Interviewer: What surface of the target does the binder cover?

Designer: A patch of helix, loop and strand with exposed aromatic rings, a leucine and accessible backbone, on a Mor transcription activator domain-containing protein from Gallionellaceae. Every structure and binding effect here is a model's prediction, untested by any assay.

Interviewer: The target sequence is MNLTDDDLHLLPTSMQWLAKTIGLPAVLAMVKTHGGLAPVYVPVKVTPDHYLNRLIGIQAFTDLVAEYGGDTIEIAKCERAVKDLLYRQIRKEILDTTQEVLASRYGYTVRHIRNIVGDVVDDRQAGLF

The starting minibinder, our first parent, is SLKEKIIEKLEKMLEKALAEAKRKGESDEVIYNIKAMLKTLEEYKNGKISLEAAHRQAEVLKLQTHSPEALKVFEEVENFFKSQ

The predicted pose of the binder on its target:
Amino acid sequence: MNLTDDDLHLLPTSMQWLAKTIGLPAVLAMVKTHGGLAPVYVPVKVTPDHYLNRLIGIQAFTDLVAEYGGDTIEIAKCERAVKDLLYRQIRKEILDTTQEVLASRYGYTVRHIRNIVGDVVDDRQAGLF
Amino acid sequence: SLKEKIIEKLEKMLEKALAEAKRKGESDEVIYNIKAMLKTLEEYKNGKISLEAAHRQAEVLKLQTHSPEALKVFEEVENFFKSQ
Repeated sequence: MNLTDDDLHLLPTSMQWLAKTIGLPAVLAMVKTHGGLAPVYVPVKVTPDHYLNRLIGIQAFTDLVAEYGGDTIEIAKCERAVKDLLYRQIRKEILDTTQEVLASRYGYTVRHIRNIVGDVVDDRQAGLF
Repeated sequence: SLKEKIIEKLEKMLEKALAEAKRKGESDEVIYNIKAMLKTLEEYKNGKISLEAAHRQAEVLKLQTHSPEALKVFEEVENFFKSQ
């Protein structure tokens, strides 16, 4: 996922700092699962079977453990900001993939993806920008 | 009420699981997750969180828990929230 520093300002400050540790894609996954819920305990060591490996990937999990192992972290409820960032990312990715792939990747219906990207596809086909 | 009696039973089951986890030297992660489930029940009982939030929290705590004993109790708590 090729998100920029400009995308980060849409997050609360605490999530921006977390993104510097684990990357923006991992933060978005954390917010989708944990946002607005009880603080998340970060284990003291990386194990392959831990759900965080499945949720954010091994590199992000390793970085999270290195910085926060043995502590808890609060994951902000930032549904509007997360939605805006996900939609922006989906609108970027449609240039290189299909609506069906994006629906599967992000857990949306194809119809919902169409609603997110319909104007991007139309502008590209019409040559208008 | 019946709801309150069920919650009290679930709290006792979680407290027993917590004591057993401490006695067995289970990880700090397991201990934390059991305490978090107890807090979820308390907050739901006291009207501090909605049913939807309580159910979501229980769902996520099940995801985070690798202890079979704790997970068994967590399933009972989630089933209670589903039944509401």

The first mutant makes binder edits Glu29Ser, Tyr32Ser, Leu63Tyr and Gln64Ser. What do the old residues touch, and does the set weaken the interaction?

Designer: On helix 2, Glu29 meets target Tyr41 and hydrogen-bonds to His50, while Tyr32 lies against target Tyr41 and Thr72 and bonds to Pro39's backbone. On helix 3, Leu63 touches target Tyr51; Gln64 bonds to that tyrosine and touches His34. Yes, the predicted interaction weakens greatly. No reliable pose emerges, perhaps because serines cannot span those gaps.

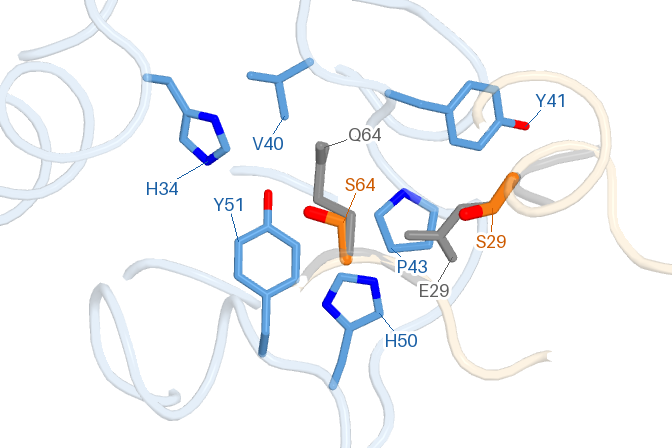
Gln64Ser and Glu29Ser on the parent's pose near target His34, Tyr41, His50 and Tyr51, with old side chains gray, new ones orange and target residues blue. Each close-up shows one of several predicted models, with close polar atoms joined by dashes; the discussion ignores those that don't recur across predictions.

Interviewer: Tell me what Ile7Glu, Tyr32Phe, Ala53Glu and Gln57His do to affinity.

Designer: Besides Tyr32, these replace Ile7, in helix 1 away from the target, and two helix 3 residues: Ala53 grazes target Leu37, and Gln57 sits against target Ala38, hydrogen-bonding to its backbone. Predicted affinity drops sharply. The pose is uncertain; lost hydrogen bonds or charge in hydrophobic surroundings could be responsible.

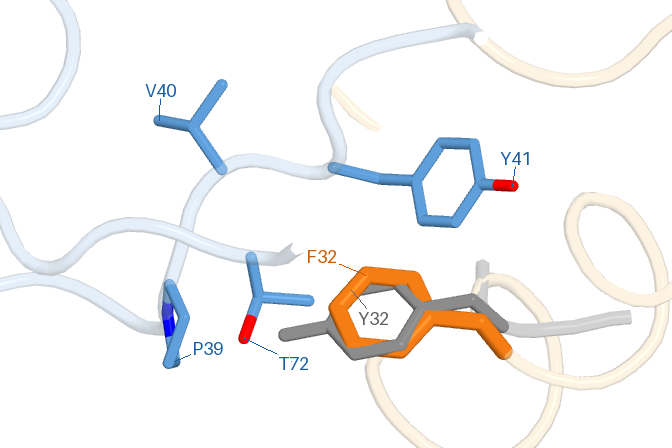
Tyr32Phe beside target Pro39, Tyr41 and Thr72.

Interviewer: I'm curious whether Gln57His alone, at that contact with target Ala38, holds the target more firmly than the parent does.

Designer: No, far less firmly in the prediction, and without a dependable pose. This edit is enough to do the damage. Histidine's rigid ring probably cannot reach the backbone as glutamine's flexible amide does.

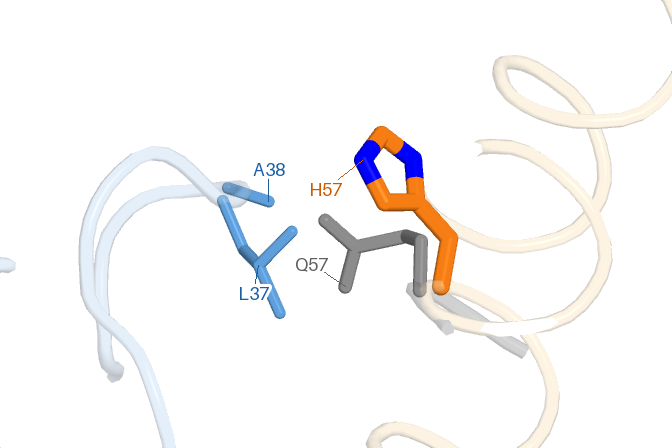
Gln57His beside target Leu37 and Ala38.

Interviewer: Is binding impaired by Leu63Met, where the leucine rests on target Tyr51?

Designer: No, predicted binding is preserved. Methionine rests on the same ring, so either hydrophobic chain seems to serve. The parent keeps leucine.

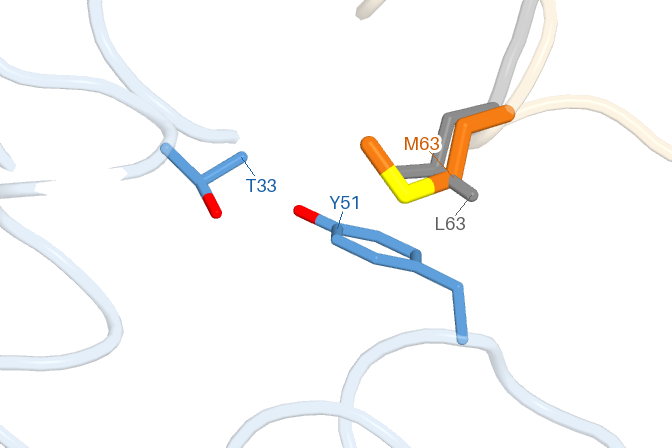
Leu63Met near target Thr33 and Tyr51.

Interviewer: Do Glu29Ser, Tyr32Lys, Arg56Val and Gln64Arg weaken the interaction?

Designer: Arg56, on helix 3, lies along target Leu37 and bonds to the backbone of target Lys32 and Thr33; the other three make the hydrogen bonds already described. Yes, the modelled interaction is much weaker. The binder has no clear placement, plausibly because so many polar contacts change together.

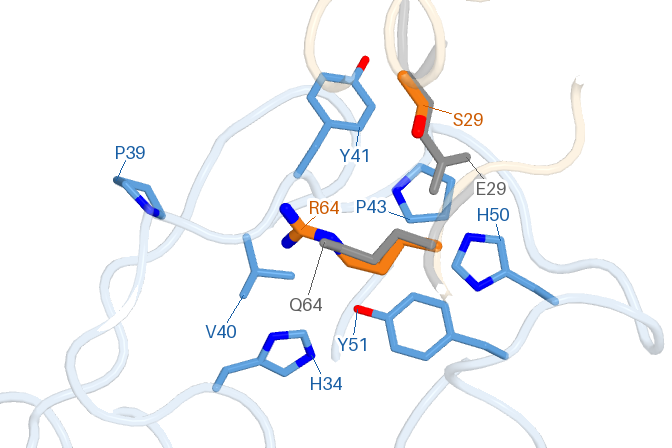
Gln64Arg and Glu29Ser on the parent's pose near target His34, Tyr41, His50 and Tyr51.

Interviewer: Take Tyr32Ile, Gln57Phe, Leu63Trp and Gln64Trp, at the contacts with target Tyr41, Ala38 and Tyr51. What happens to affinity?

Designer: The prediction lowers it steeply and offers no trustworthy pose. Isoleucine and phenylalanine cannot make the old side-chain hydrogen bonds, and adjacent tryptophans may crowd the interface, though I can't separate these effects.

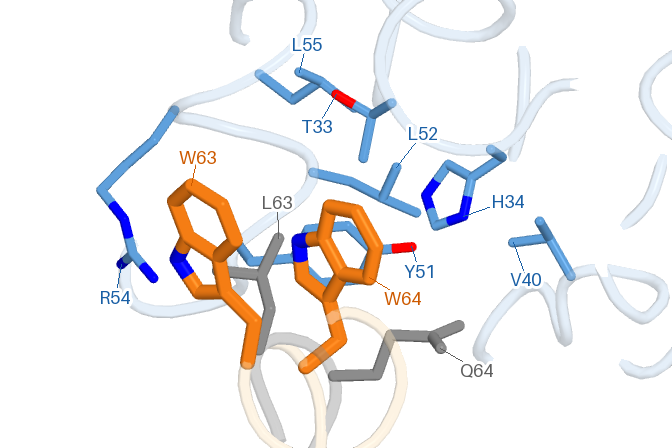
Gln64Trp and Leu63Trp on the parent's pose near target Thr33, His34 and Tyr51.

Interviewer: Ala53 only brushes target Leu37. Does Ala53Ile leave the target bound more firmly?

Designer: Yes, more firmly, as computed. Isoleucine packs against Leu37, probably burying hydrophobic surface that a methyl group leaves exposed. The gain comes even though binder Arg56 loses its bond to target Lys32. This mutant becomes the parent.

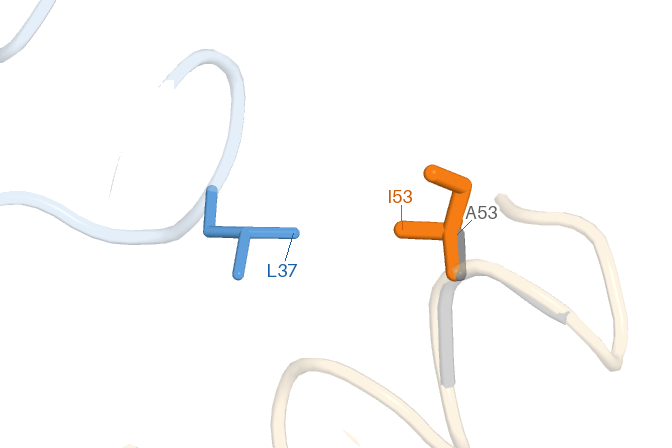
Ala53Ile beside target Leu37.

Interviewer: Glu4, in helix 1, has no lasting contact with the target. Is binding impaired by Glu4Lys?

Designer: No, it is predicted to hold steady. Lysine makes no lasting contact either, so the charge reversal is probably too remote to matter. Glu4 stays.

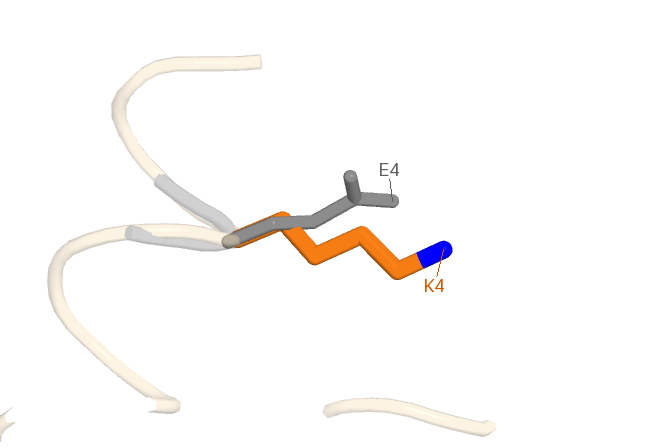
Glu4Lys, with no target residue close enough to draw.

Interviewer: Consider Asp28Ser, Glu29Gly, Ile53Leu and Gln64Glu. Do they weaken the interaction?

Designer: Asp28, on helix 2, touches target Tyr41; Glu29 engages Tyr41 and His50, Ile53 covers Leu37, and Gln64 touches His34 and Tyr51. Yes, the predicted interaction weakens. Ser28 and Glu64 keep their partners, and Arg56 regains its bond to target Lys32. But Gly29 loses His50 and hardly reaches Tyr41, while Leu53 only skims Leu37. Those losses are the likeliest causes.

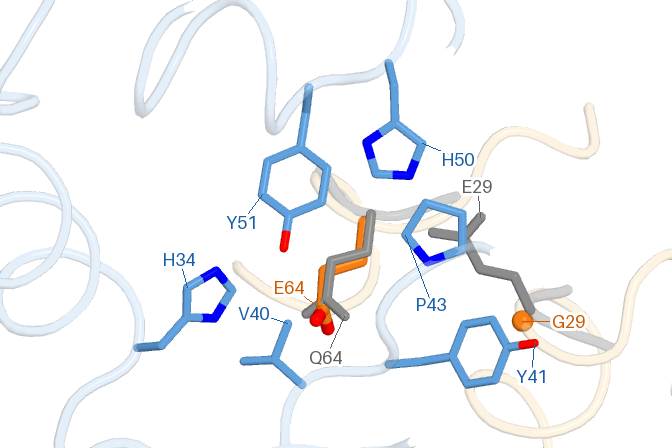
Gln64Glu and Glu29Gly near target His34, Tyr41, His50 and Tyr51.

Interviewer: Tell me what Tyr32Asn does to affinity, given the tyrosine's contacts with target Pro39, Tyr41 and Thr72.

Designer: It lowers computed affinity drastically, leaving the pose unresolved. Asparagine can form hydrogen bonds, but it probably lacks both the reach to Pro39's backbone and the broad face that covers target Tyr41.

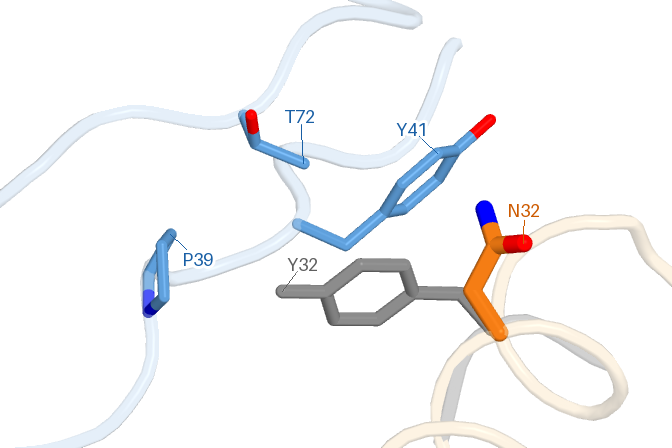
Tyr32Asn on the parent's pose beside target Pro39, Tyr41 and Thr72.

Interviewer: Thr65 sits in the loop after helix 3, without a steady target contact. I wonder whether Thr65Ile gives a firmer hold than the parent.

Designer: Yes, the predicted hold is firmer. Isoleucine makes no steady contact itself, but binder Val60, on helix 3 against target Leu37, now also touches Thr33 and His34, while binder Asp28 leaves Tyr41. The edit may shift how the helix sits, though the contacts don't show how. It is carried forward.

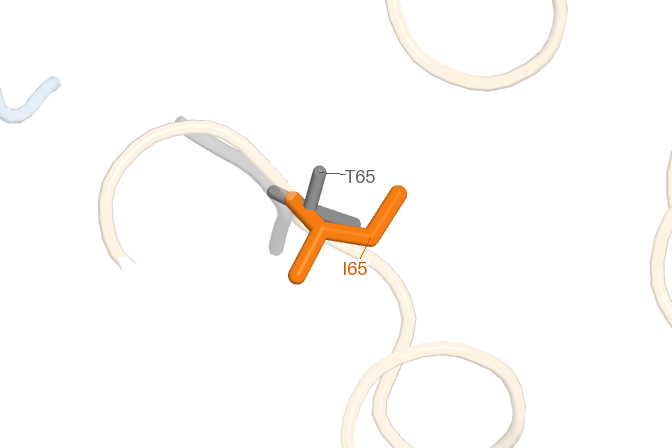
Thr65Ile, with no target residue close enough to draw.

Interviewer: Is binding impaired by Gln64Asn, where glutamine lies against target His34 and Tyr51?

Designer: Yes, severely, according to the model. Asparagine keeps Tyr51 but loses His34, and binder Val60 loses His34 too. The shorter chain may put its polar amide in an awkward spot, and asparagine is also less suited to a helix.

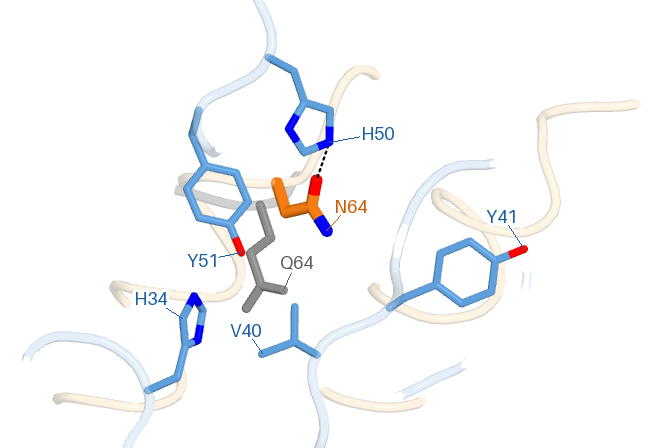
Gln64Asn near target His34, His50 and Tyr51.

Interviewer: Leu71, on helix 4, stays clear of the target. Does Leu71Tyr weaken the interaction?

Designer: No, the modelled interaction is essentially unaffected. The tyrosine finds no steady partner on the target, and the parent is unchanged.

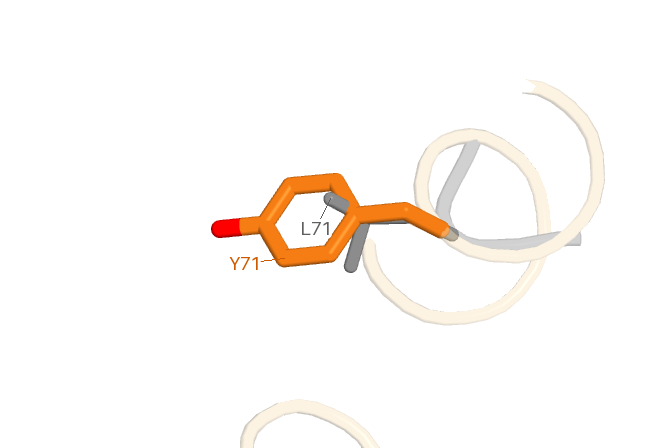
Leu71Tyr, with no target residue close enough to draw.

Interviewer: What do Glu59Gln, Gln64Ala, Ser67Tyr and Ser83Gln do to affinity?

Designer: Only Gln64 has steady contacts, with target His34 and Tyr51. Glu59 is in helix 3, Ser67 in the following loop and Ser83 in helix 4. Together the edits raise predicted affinity. Ala64 touches just Tyr51, the other three make no steady contact, and binder His66 gains a hydrogen bond to Tyr51's backbone.

Interviewer: How does that square with asparagine at 64?

Designer: It suggests that shortness alone isn't the problem. Alanine favors helices, has no polar group to accommodate and may let the loop approach. But no edit is isolated here, so none gets the credit. All four enter the parent.

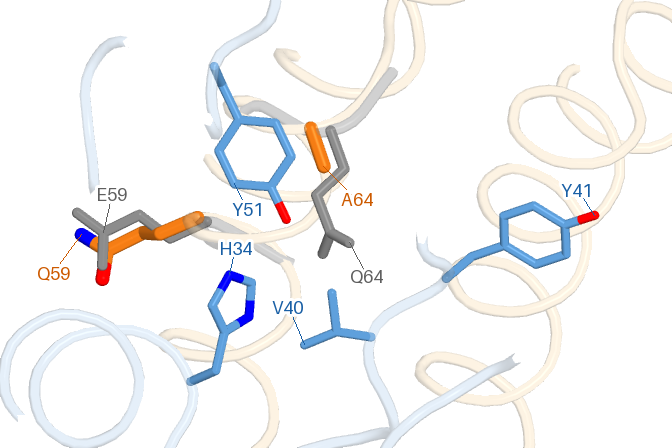
Gln64Ala and Glu59Gln near target His34, Tyr41 and Tyr51.

Interviewer: In this parent, Asp28 touches target Tyr41 again. Is the target held more firmly with Asp28Asn?

Designer: No, about as firmly in the prediction. Asparagine has a similar shape and keeps the contact, so the negative charge seems dispensable. Asp28 remains.

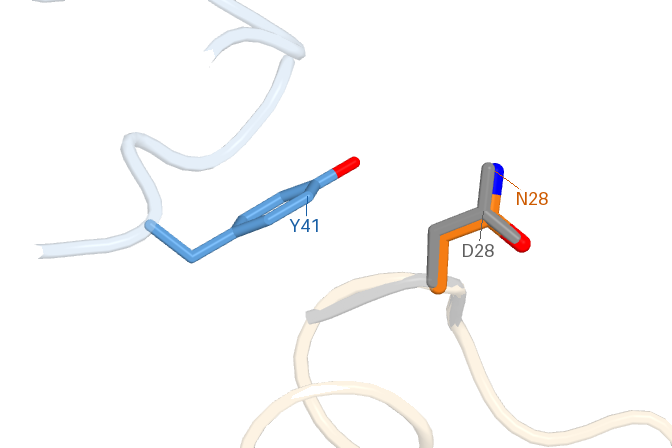
Asp28Asn beside target Tyr41.

Interviewer: Is binding impaired by Asp28Ser, Glu29Lys, Tyr32Ile and Arg56Glu? The first three positions surround target Tyr41, and Arg56 lies on Leu37.

Designer: Yes, predicted binding is badly impaired, with no convincing pose. Two charges reverse and the binder's tyrosine goes. Losing that ring may suffice, since every mutant replacing it fares very poorly.

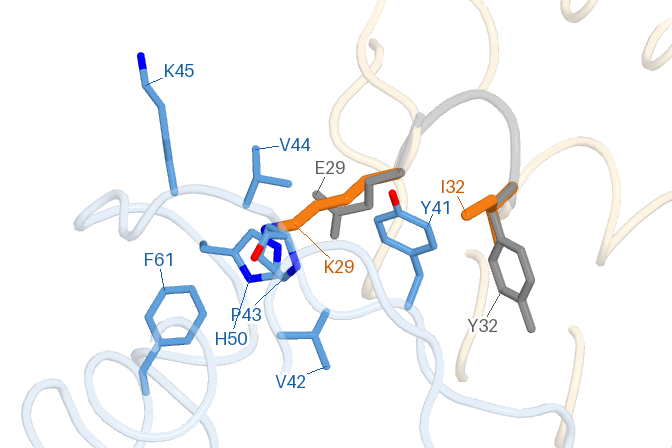
Tyr32Ile and Glu29Lys on the parent's pose near target Tyr41, Pro43 and His50.

Interviewer: His66, in the loop, touches target His50 and bonds to Tyr51's backbone. Does His66Leu weaken the interaction?

Designer: No, the computed interaction hardly changes. Yet leucine loses the bond and only grazes target Asp49 and His50, and binder Val60 slips off His34. The contacts don't explain that tolerance, and it casts doubt on the bond as the source of the earlier gain. His66 is retained.

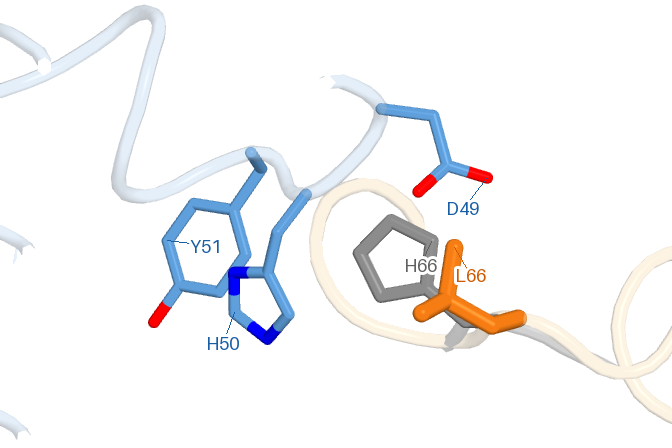
His66Leu near target Asp49, His50 and Tyr51.

Interviewer: Which design comes out best overall?

Designer: The one carrying Ala53Ile, Glu59Gln, Gln64Ala, Thr65Ile, Ser67Tyr and Ser83Gln. It is predicted to bind far better than the start, with a confidently modelled interface.

Its sequence is SLKEKIIEKLEKMLEKALAEAKRKGESDEVIYNIKAMLKTLEEYKNGKISLEIAHRQAQVLKLAIHYPEALKVFEEVENFFKQQ

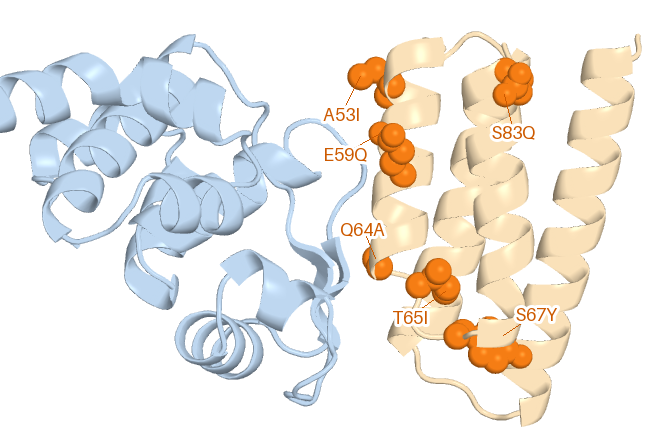
The final complex, with the target pale blue, the binder pale orange and side chains that differ from the start as orange spheres.

Interviewer: So what does this target want from a binder?

Designer: The predictions favor keeping two binder residues that pack and also hydrogen-bond to the target's backbone: Tyr32, at Pro39 and Tyr41, and Gln57, at Ala38. Glu29, reaching target His50, looks worth keeping, though it is never edited alone.

They also favor hydrophobic cover for target Leu37, from binder Ile53 and Val60 with Arg56 alongside. Against target Tyr51, leucine or methionine works at binder position 63, and alanine at 64 in the company of its fellow edits. Isoleucine at 65 appears to help indirectly, while 4, 28, 66 and 71 tolerate the single edits tried.

What they disfavor is asparagine at 32 or 64, histidine at 57, and replacing several hydrogen-bonding interface residues at once.